Biochemist: The target is a STAS domain-containing protein from an unclassified Streptomyces.

Target sequence: MGIDNGHPDFAPYGTDSLPEHFPPPGRHARSRLDRGVVVVEFCGVIDLSNIPEIRAYTDAVTARHGVRLIVDLRPVEFLDCSTLGVLCRIRRRLLERDGHLALVCVRSWHLGILKAAGLHTLFEPLATLEDAWNHGGATRRQPSRGG

Starting minibinder: MIEIKAGDRYFYIKKEDDKYIVGTYKIEDNKEVPLYRYEFSKEELYKVLDMTEEEFEIFIKNIE

Predicted structure:
Amino acid sequence: MGIDNGHPDFAPYGTDSLPEHFPPPGRHARSRLDRGVVVVEFCGVIDLSNIPEIRAYTDAVTARHGVRLIVDLRPVEFLDCSTLGVLCRIRRRLLERDGHLALVCVRSWHLGILKAAGLHTLFEPLATLEDAWNHGGATRRQPSRGG
Amino acid sequence: MIEIKAGDRYFYIKKEDDKYIVGTYKIEDNKEVPLYRYEFSKEELYKVLDMTEEEFEIFIKNIE
Repeated sequence: MGIDNGHPDFAPYGTDSLPEHFPPPGRHARSRLDRGVVVVEFCGVIDLSNIPEIRAYTDAVTARHGVRLIVDLRPVEFLDCSTLGVLCRIRRRLLERDGHLALVCVRSWHLGILKAAGLHTLFEPLATLEDAWNHGGATRRQPSRGG
Repeated sequence: MIEIKAGDRYFYIKKEDDKYIVGTYKIEDNKEVPLYRYEFSKEELYKVLDMTEEEFEIFIKNIE
């Protein structure tokens, strides 16, 4: 089902349009498909006590080849160093699968943790979903989205 | 030592002897109320964070 040119076994017929394989929303993460890019929003208090649940969620979201993913941390109220491990794992999984990661992160203490860990330049956190979407498209901000 | 305030909570990580202490607490009635505290060997912390060796060594160096 969903075969677009009559060749079923490897057609890229809309990996970006198959929300039916997304895990259900969790207490600290939810995802959606937005113009071919998977957006995962983290929310609430994230720490070592709930990392296994979050890791399982993001492993499911990053399981397919070629996933273009935005991780949005704006709804997060609190995070600690364990979130860095999850982000590193997401990035590694996407790289291994020819995917792409963009990170939306604006709170100064979240950015402070990234900087303190020496990871800020690795993730190049962005201020908005629009910037992150354009980053995933290899387009810089000069052609603003929608004009 | 890293310590970061987030709302009514504080996150910290520090090295004491050969262990790494990771914890979270909040302030209630001018007192620290611990929410969790874990002690890890370096190897245990590496496993928990699930970083590459390079990422982990950078992280640890920033804790001192």

Structural biologist: Every structure and binding outcome here is a computed prediction, not a measurement.

Biochemist: What does A6V+E55S do? The binder's Ala6, in strand 1, rests against target Phe78 and Trp109, and its Glu55, in helix 2, against Cys88.

Structural biologist: It is predicted to weaken binding, so the starting design remains the current lead. No reliable complex emerges. Branched valine may crowd the aromatic rings, or serine may be too short to reach Cys88.

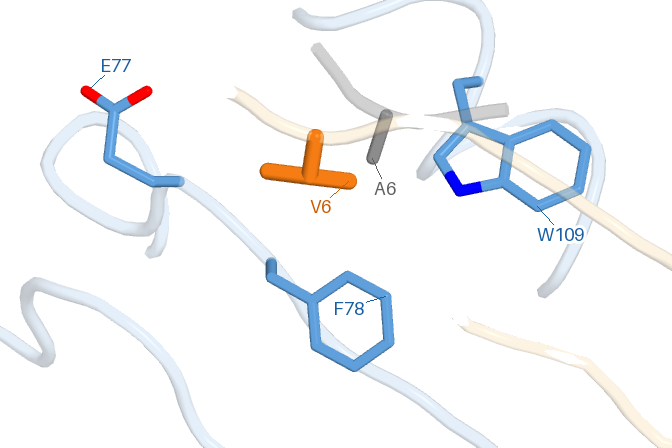
A6V beside target Glu77, Phe78 and Trp109, with the old side chain gray, the new one orange and target residues blue. The close-ups each come from a single predicted structure, whose polar contacts are dashed; the description keeps to bonds found in a majority of the models.

Biochemist: And I4Y+Y10F? Binder Ile4 lies against target Trp109, Gly112 and Ile113, while binder Tyr10 has no lasting contact.

Structural biologist: Predicted affinity rises, and this becomes the current lead. Tyr4 sits on target Ile113, and Phe10 grazes Phe78. An aromatic ring may suit this hydrophobic patch, but the contacts don't show which mutation helps.

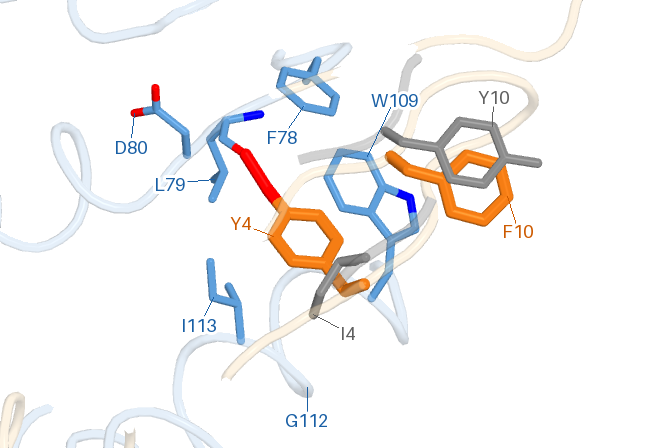
I4Y+Y10F near target Phe78, Trp109 and Ile113.

Biochemist: Next is F11Y+F40R. The binder's Phe11, in strand 2, meets target Phe78, Asp80 and Cys81, and its Phe40 started out against Leu48.

Structural biologist: The predicted effect is strongly negative, and the binder's placement becomes uncertain. The added hydroxyl may not fit, or arginine may bring an unwelcome charge near the target's leucine.

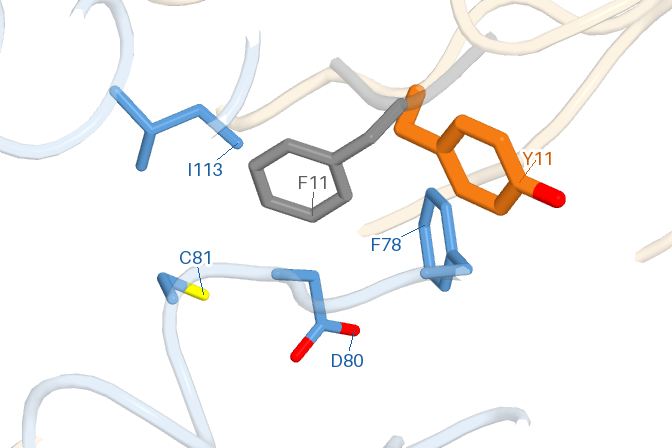
F11Y among target Phe78, Asp80, Cys81 and Ile113.

Biochemist: What about Y36F alone? Binder Tyr36, in strand 4, touches target Asp47 and Leu48 and hydrogen-bonds to Asp80.

Structural biologist: That is a poorer predicted binder. Phe36 keeps only Asp47, and binder Val22 loses Leu48. The missing hydroxyl probably matters because it anchors this strand to the Asp80 carboxylate.

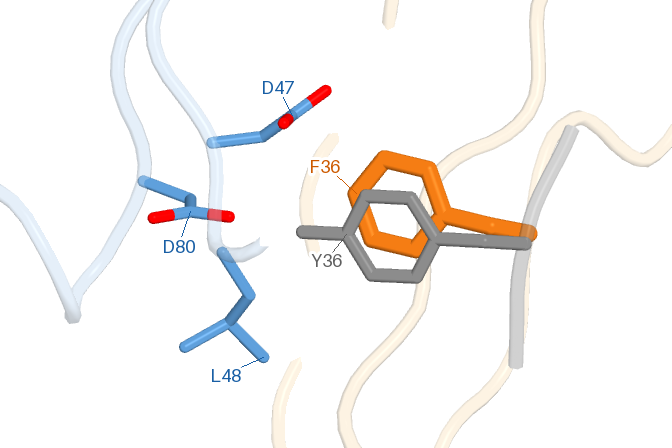
Y36F with target Asp47, Leu48 and Asp80.

Biochemist: How does F11V+V48L fare? It replaces the ring lying on target Phe78, Asp80 and Cys81, plus a helix 1 valine that brushes target Leu48 and Arg55.

Structural biologist: Predicted affinity falls sharply, with no dependable binding arrangement. Valine may leave a gap where the ring was, though the added leucine could also be responsible.

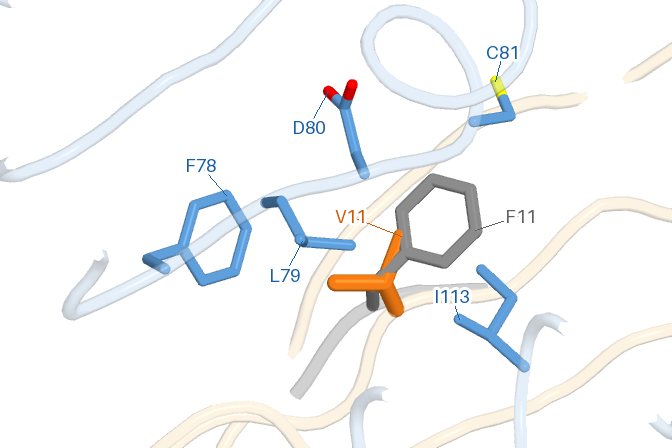
F11V near target Phe78, Asp80 and Cys81.

Biochemist: Suppose the step is V48L+I58K. Binder Val48 skims target Leu48 and Arg55, and binder Ile58, in helix 2, covers Gly118.

Structural biologist: This is predicted to diminish binding greatly, and again the complex is poorly defined. Lysine may sit badly against a glycine that offers no countercharge. V48L appears in both of these steps, making it suspect, but it is never tested alone.

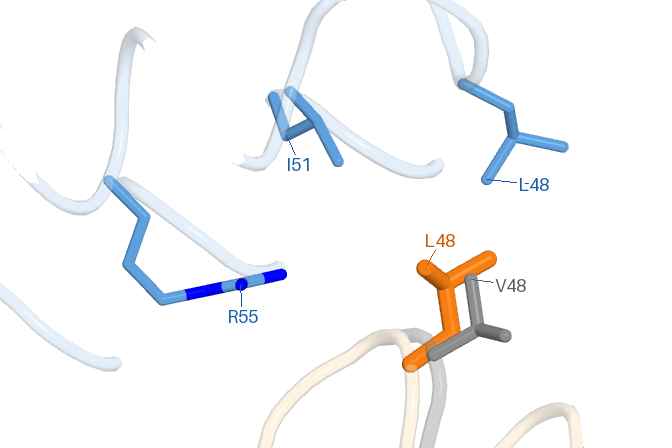
V48L laid onto the earlier design's pose, near target Leu48, Ile51 and Arg55.

Biochemist: Then F11M+Y36K? These replace the binder's ring on target Phe78, Asp80 and Cys81, and its tyrosine that touches Asp47 and Leu48 and bonds to Asp80.

Structural biologist: The predicted effect is negative. Met11 reaches target Phe78, Asp80 and Ile113, and Lys36 forms a salt bridge with Asp47. Binder Ile13 gains Cys81, while Val22 loses Leu48. As with Y36F, the Asp80 hydrogen bond disappears, and an ion pair may not make up for it.

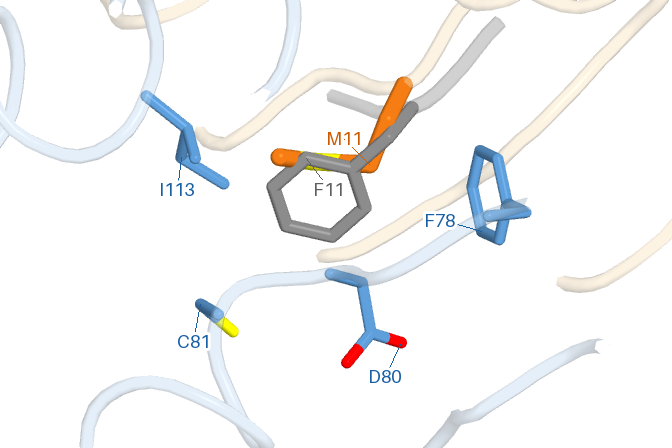
F11M with target Phe78, Asp80, Cys81 and Ile113.

Biochemist: What happens with Y4F+D50L? Binder Tyr4 contacts target Ile113, and Asp50, in a binder loop, pairs with target Arg89.

Structural biologist: It is predicted to weaken binding, leaving no trustworthy placement. Leucine cannot form that salt bridge, which is a plausible cause, although the lost tyrosine hydroxyl may contribute.

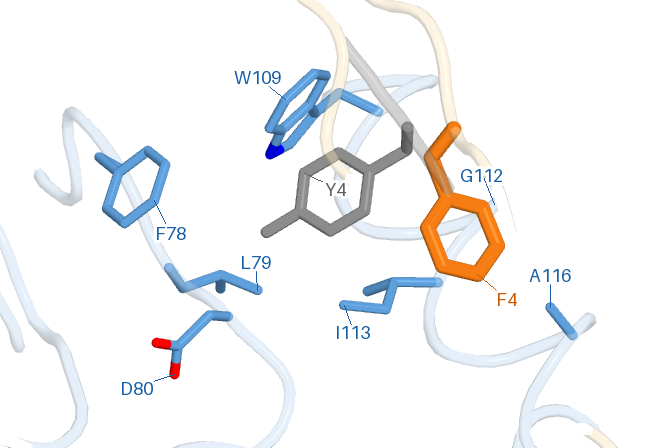
Y4F near target Leu79, Trp109 and Ile113.

Biochemist: Now take F11H by itself, again replacing the phenylalanine against target Phe78, Asp80 and Cys81.

Structural biologist: It is predicted to strengthen binding and becomes the current lead. His11 still lies on Phe78 and Asp80 and adds a hydrogen bond to the Cys81 backbone, while binder Ile13 picks up Cys81. The site seems to suit a compact ring with a polar atom inside it, which tyrosine, valine and methionine don't offer.

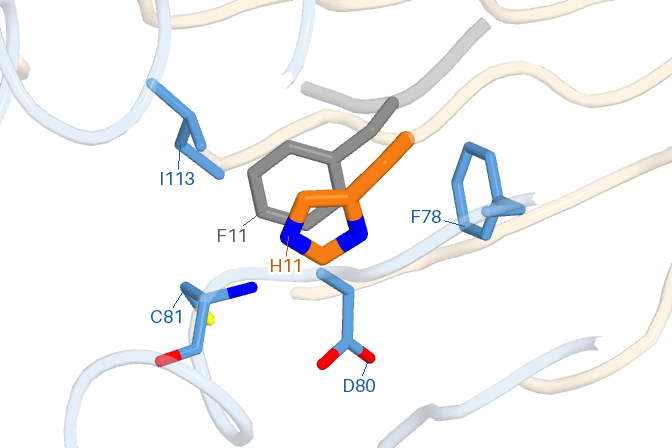
F11H beside target Phe78, Asp80 and Cys81.

Biochemist: How about R9E? The binder's Arg9, in strand 2, leans on target Phe78.

Structural biologist: Predicted affinity falls steeply, and no convincing complex forms. Arginine can lay its positive, flat tip against an aromatic ring. Glutamate cannot do the same, and may be repelled by the target's Glu77 and Asp80.

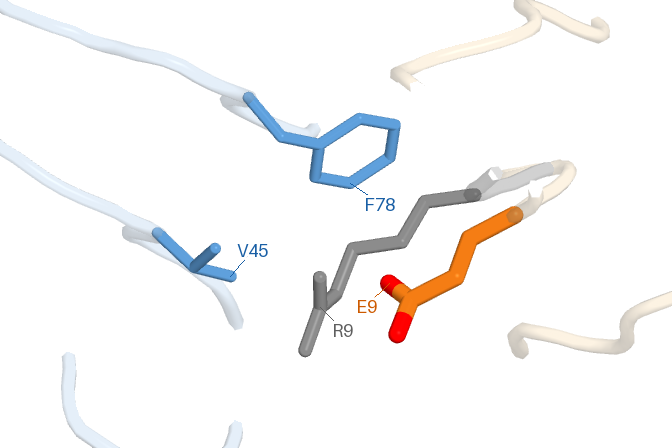
R9E laid onto the earlier design's pose, by target Val45 and Phe78.

Biochemist: And H11E? Binder His11 touches target Phe78 and Asp80 and bonds to the Cys81 backbone.

Structural biologist: That makes a much poorer predicted binder, with no settled position. Polarity alone is apparently not enough: glutamate gives up the ring and would put a negative charge beside Asp80.

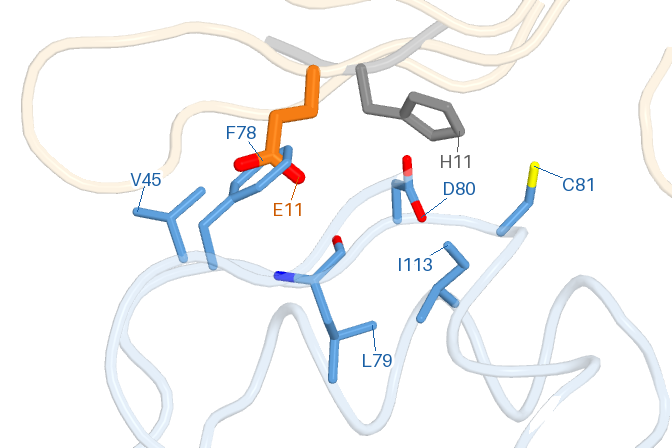
H11E laid onto the earlier design's pose, near target Phe78, Asp80 and Cys81.

Biochemist: What does E55K bring? Binder Glu55 now lies against target Cys88 and Leu122.

Structural biologist: The predicted effect is heavily negative, and the docking is unreliable. The target helix carrying Cys88 also carries Arg89, Arg91 and Arg92, so charge repulsion is a likely explanation.

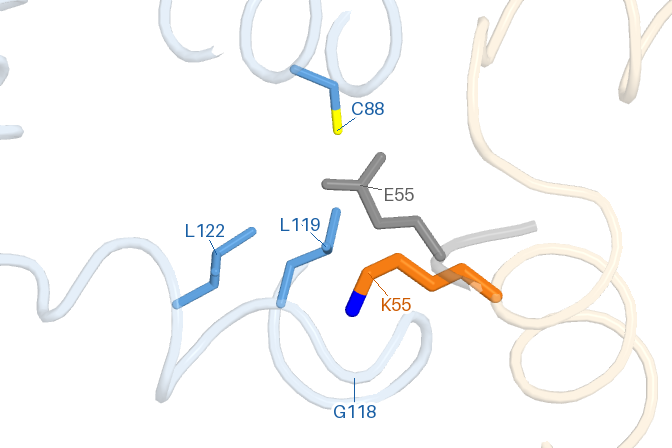
E55K with target Cys88, Gly118, Leu119 and Leu122.

Biochemist: Consider Y4F+T52S. Binder Tyr4 sits on target Gly112 and Ile113, and Thr52, in a binder loop, only brushes Arg92.

Structural biologist: The pair is predicted to diminish binding. Phe4 keeps both contacts and adds Trp109, but Ser52 has no persistent partner and binder Met51 loses Cys88. Either that loosened loop or the missing tyrosine hydroxyl could explain it.

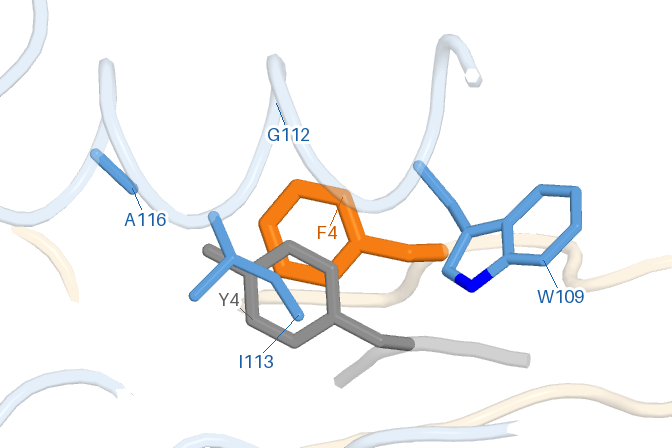
Y4F against target Trp109, Gly112, Ile113 and Ala116.

Biochemist: What of T52S+F59L? Besides the threonine near target Arg92, it changes binder Phe59, in helix 2, which contacts Cys81 and Ala117.

Structural biologist: Predicted affinity rises, giving a new current lead. Ser52 grazes Arg92, and Leu59 keeps Ala117. Binder Ile2 and Asn62 gain Ala117 and Tyr4 gains His110, though Asn62 loses a hydrogen bond to the Ala116 backbone. The smaller leucine may let its neighbours settle closer. T52S is evidently tolerable here, which points toward Y4F as the previous step's problem.

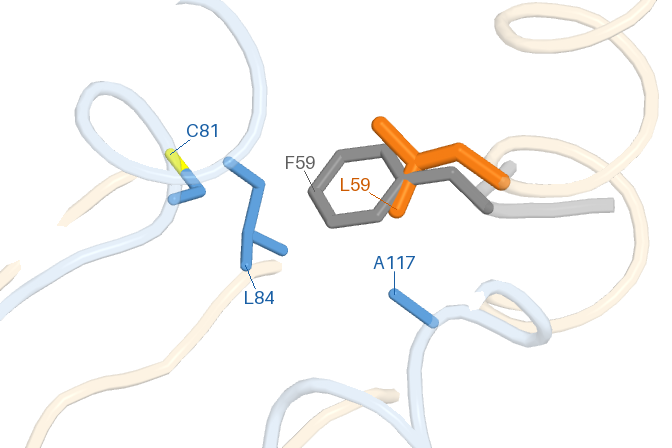
F59L near target Cys81, Leu84 and Ala117.

Biochemist: Next comes I13L+V22M+F40Y. On the binder, Ile13 touches target Cys81, Val22 just reaches Leu48 and Cys81, and Phe40 no longer holds a regular contact.

Structural biologist: Together they are predicted to boost binding and become the current lead. Leu13 keeps Cys81, Met22 rests on Leu48, Tyr40 skims Leu48, and binder Ile2 gains Cys81. Fuller hydrophobic packing is a reasonable explanation, but no single mutation can be credited.

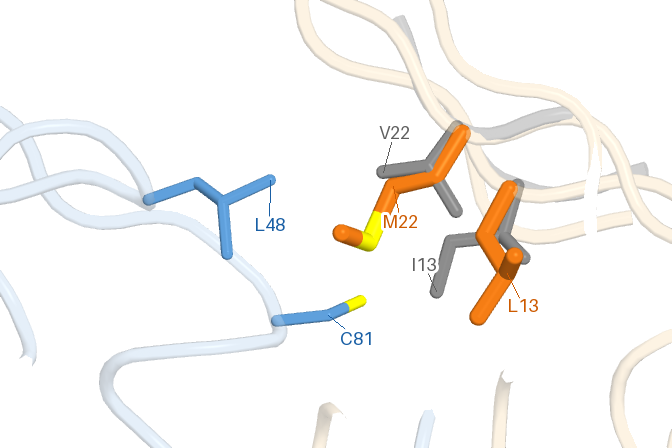
V22M and I13L with target Leu48 and Cys81.

Biochemist: And T24V+V33I+L35V+F56I? Binder Thr24, in strand 3, contacts target Phe78, while the other three make no sustained contact with the target.

Structural biologist: This is a better predicted binder and takes over as the current lead. Val24 touches Phe78 and Asp80, Val35 brushes Asp47, and Ile33 and Ile56 stay off the interface. Binder Glu55 trades Leu122 for Arg92. Swapping a hydroxyl for a methyl may suit Phe78, or the other mutations may adjust the binder's fold.

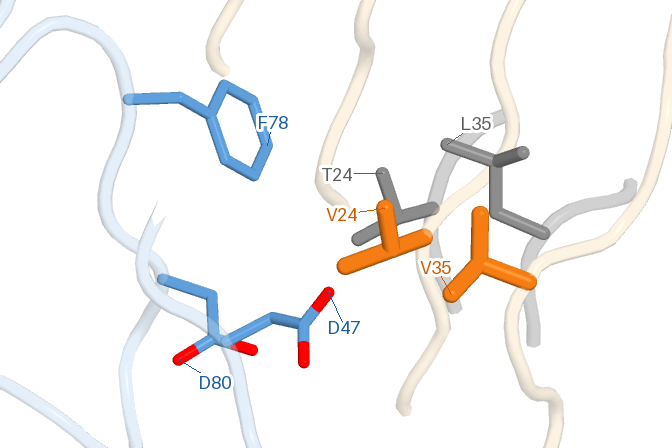
T24V and L35V near target Asp47, Phe78 and Asp80.

Biochemist: What about Y4I+A6M? Binder Tyr4 now touches target Phe78, Leu79, Trp109, His110 and Ile113, hydrogen-bonding to His110 and the Leu79 backbone. Binder Ala6 touches Phe78 and Trp109.

Structural biologist: Predicted affinity is essentially unchanged, so the current lead stays. Ile4 retains only Ile113, while Met6 spans Phe78, Leu79 and Trp109. Binder Ile58 gains Leu119, and Ile2 loses Cys81 and Ile113. Flexible, unbranched methionine may fill some of the space tyrosine vacates, offsetting the loss.

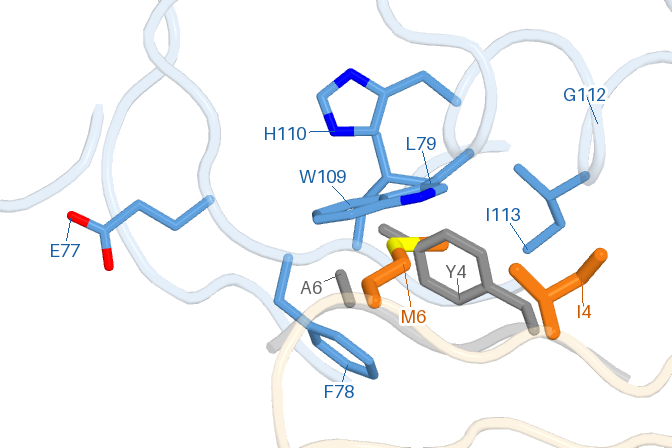
Y4I+A6M near target Phe78, Leu79, Trp109, His110 and Ile113.

Biochemist: Which design is best overall?

Structural biologist: The one completed by T24V+V33I+L35V+F56I, which also carries I4Y+Y10F, F11H, T52S+F59L and I13L+V22M+F40Y. It is a far better predicted binder than the start, and its interface is modelled with confidence.

Final sequence: MIEYKAGDRFHYLKKEDDKYIMGVYKIEDNKEIPVYRYEYSKEELYKVLDMSEEEIEILIKNIE

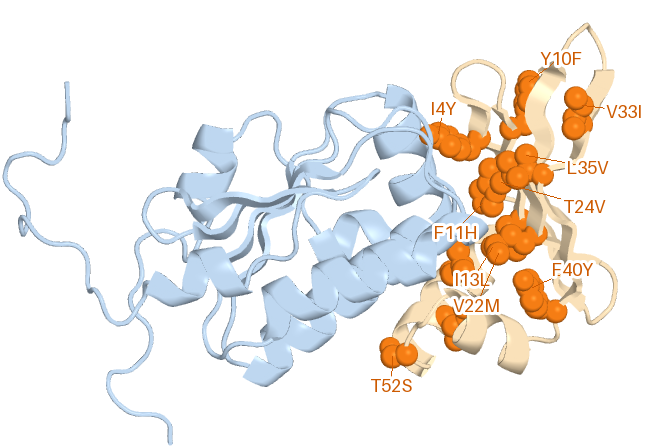
The whole final complex, with the target pale blue, the binder pale orange and side chains that differ from the start as orange spheres.

Biochemist: So what does this target want from a binder?

Structural biologist: Around target Phe78, Asp80 and Cys81, the predictions favor Arg9 against the aromatic ring, His11 bonding to the backbone, and Tyr36 offering its hydroxyl to the aspartate. Single mutations support all three.

They also favor binder Tyr4 with Ala6 at the Trp109 and Ile113 patch, although Ile4 with Met6 does about as well. Hydrophobic binder residues line the rest: Leu13 and Leu49 on Cys81, Val24 on Phe78, Met51 on Leu84 and Cys88, Ile58 on Gly118, and Ile2 and Leu59 on Ala117. Acidic side chains suit binder positions 50 and 55, where Asp50 pairs with target Arg55, Arg89 and Arg92, and Glu55 with Arg92.

The predictions argue against glutamate at binder position 9 or 11, lysine at 55, and removing the Tyr36 hydroxyl. V48L and Y4F also look unfavorable, though both appear only alongside other mutations.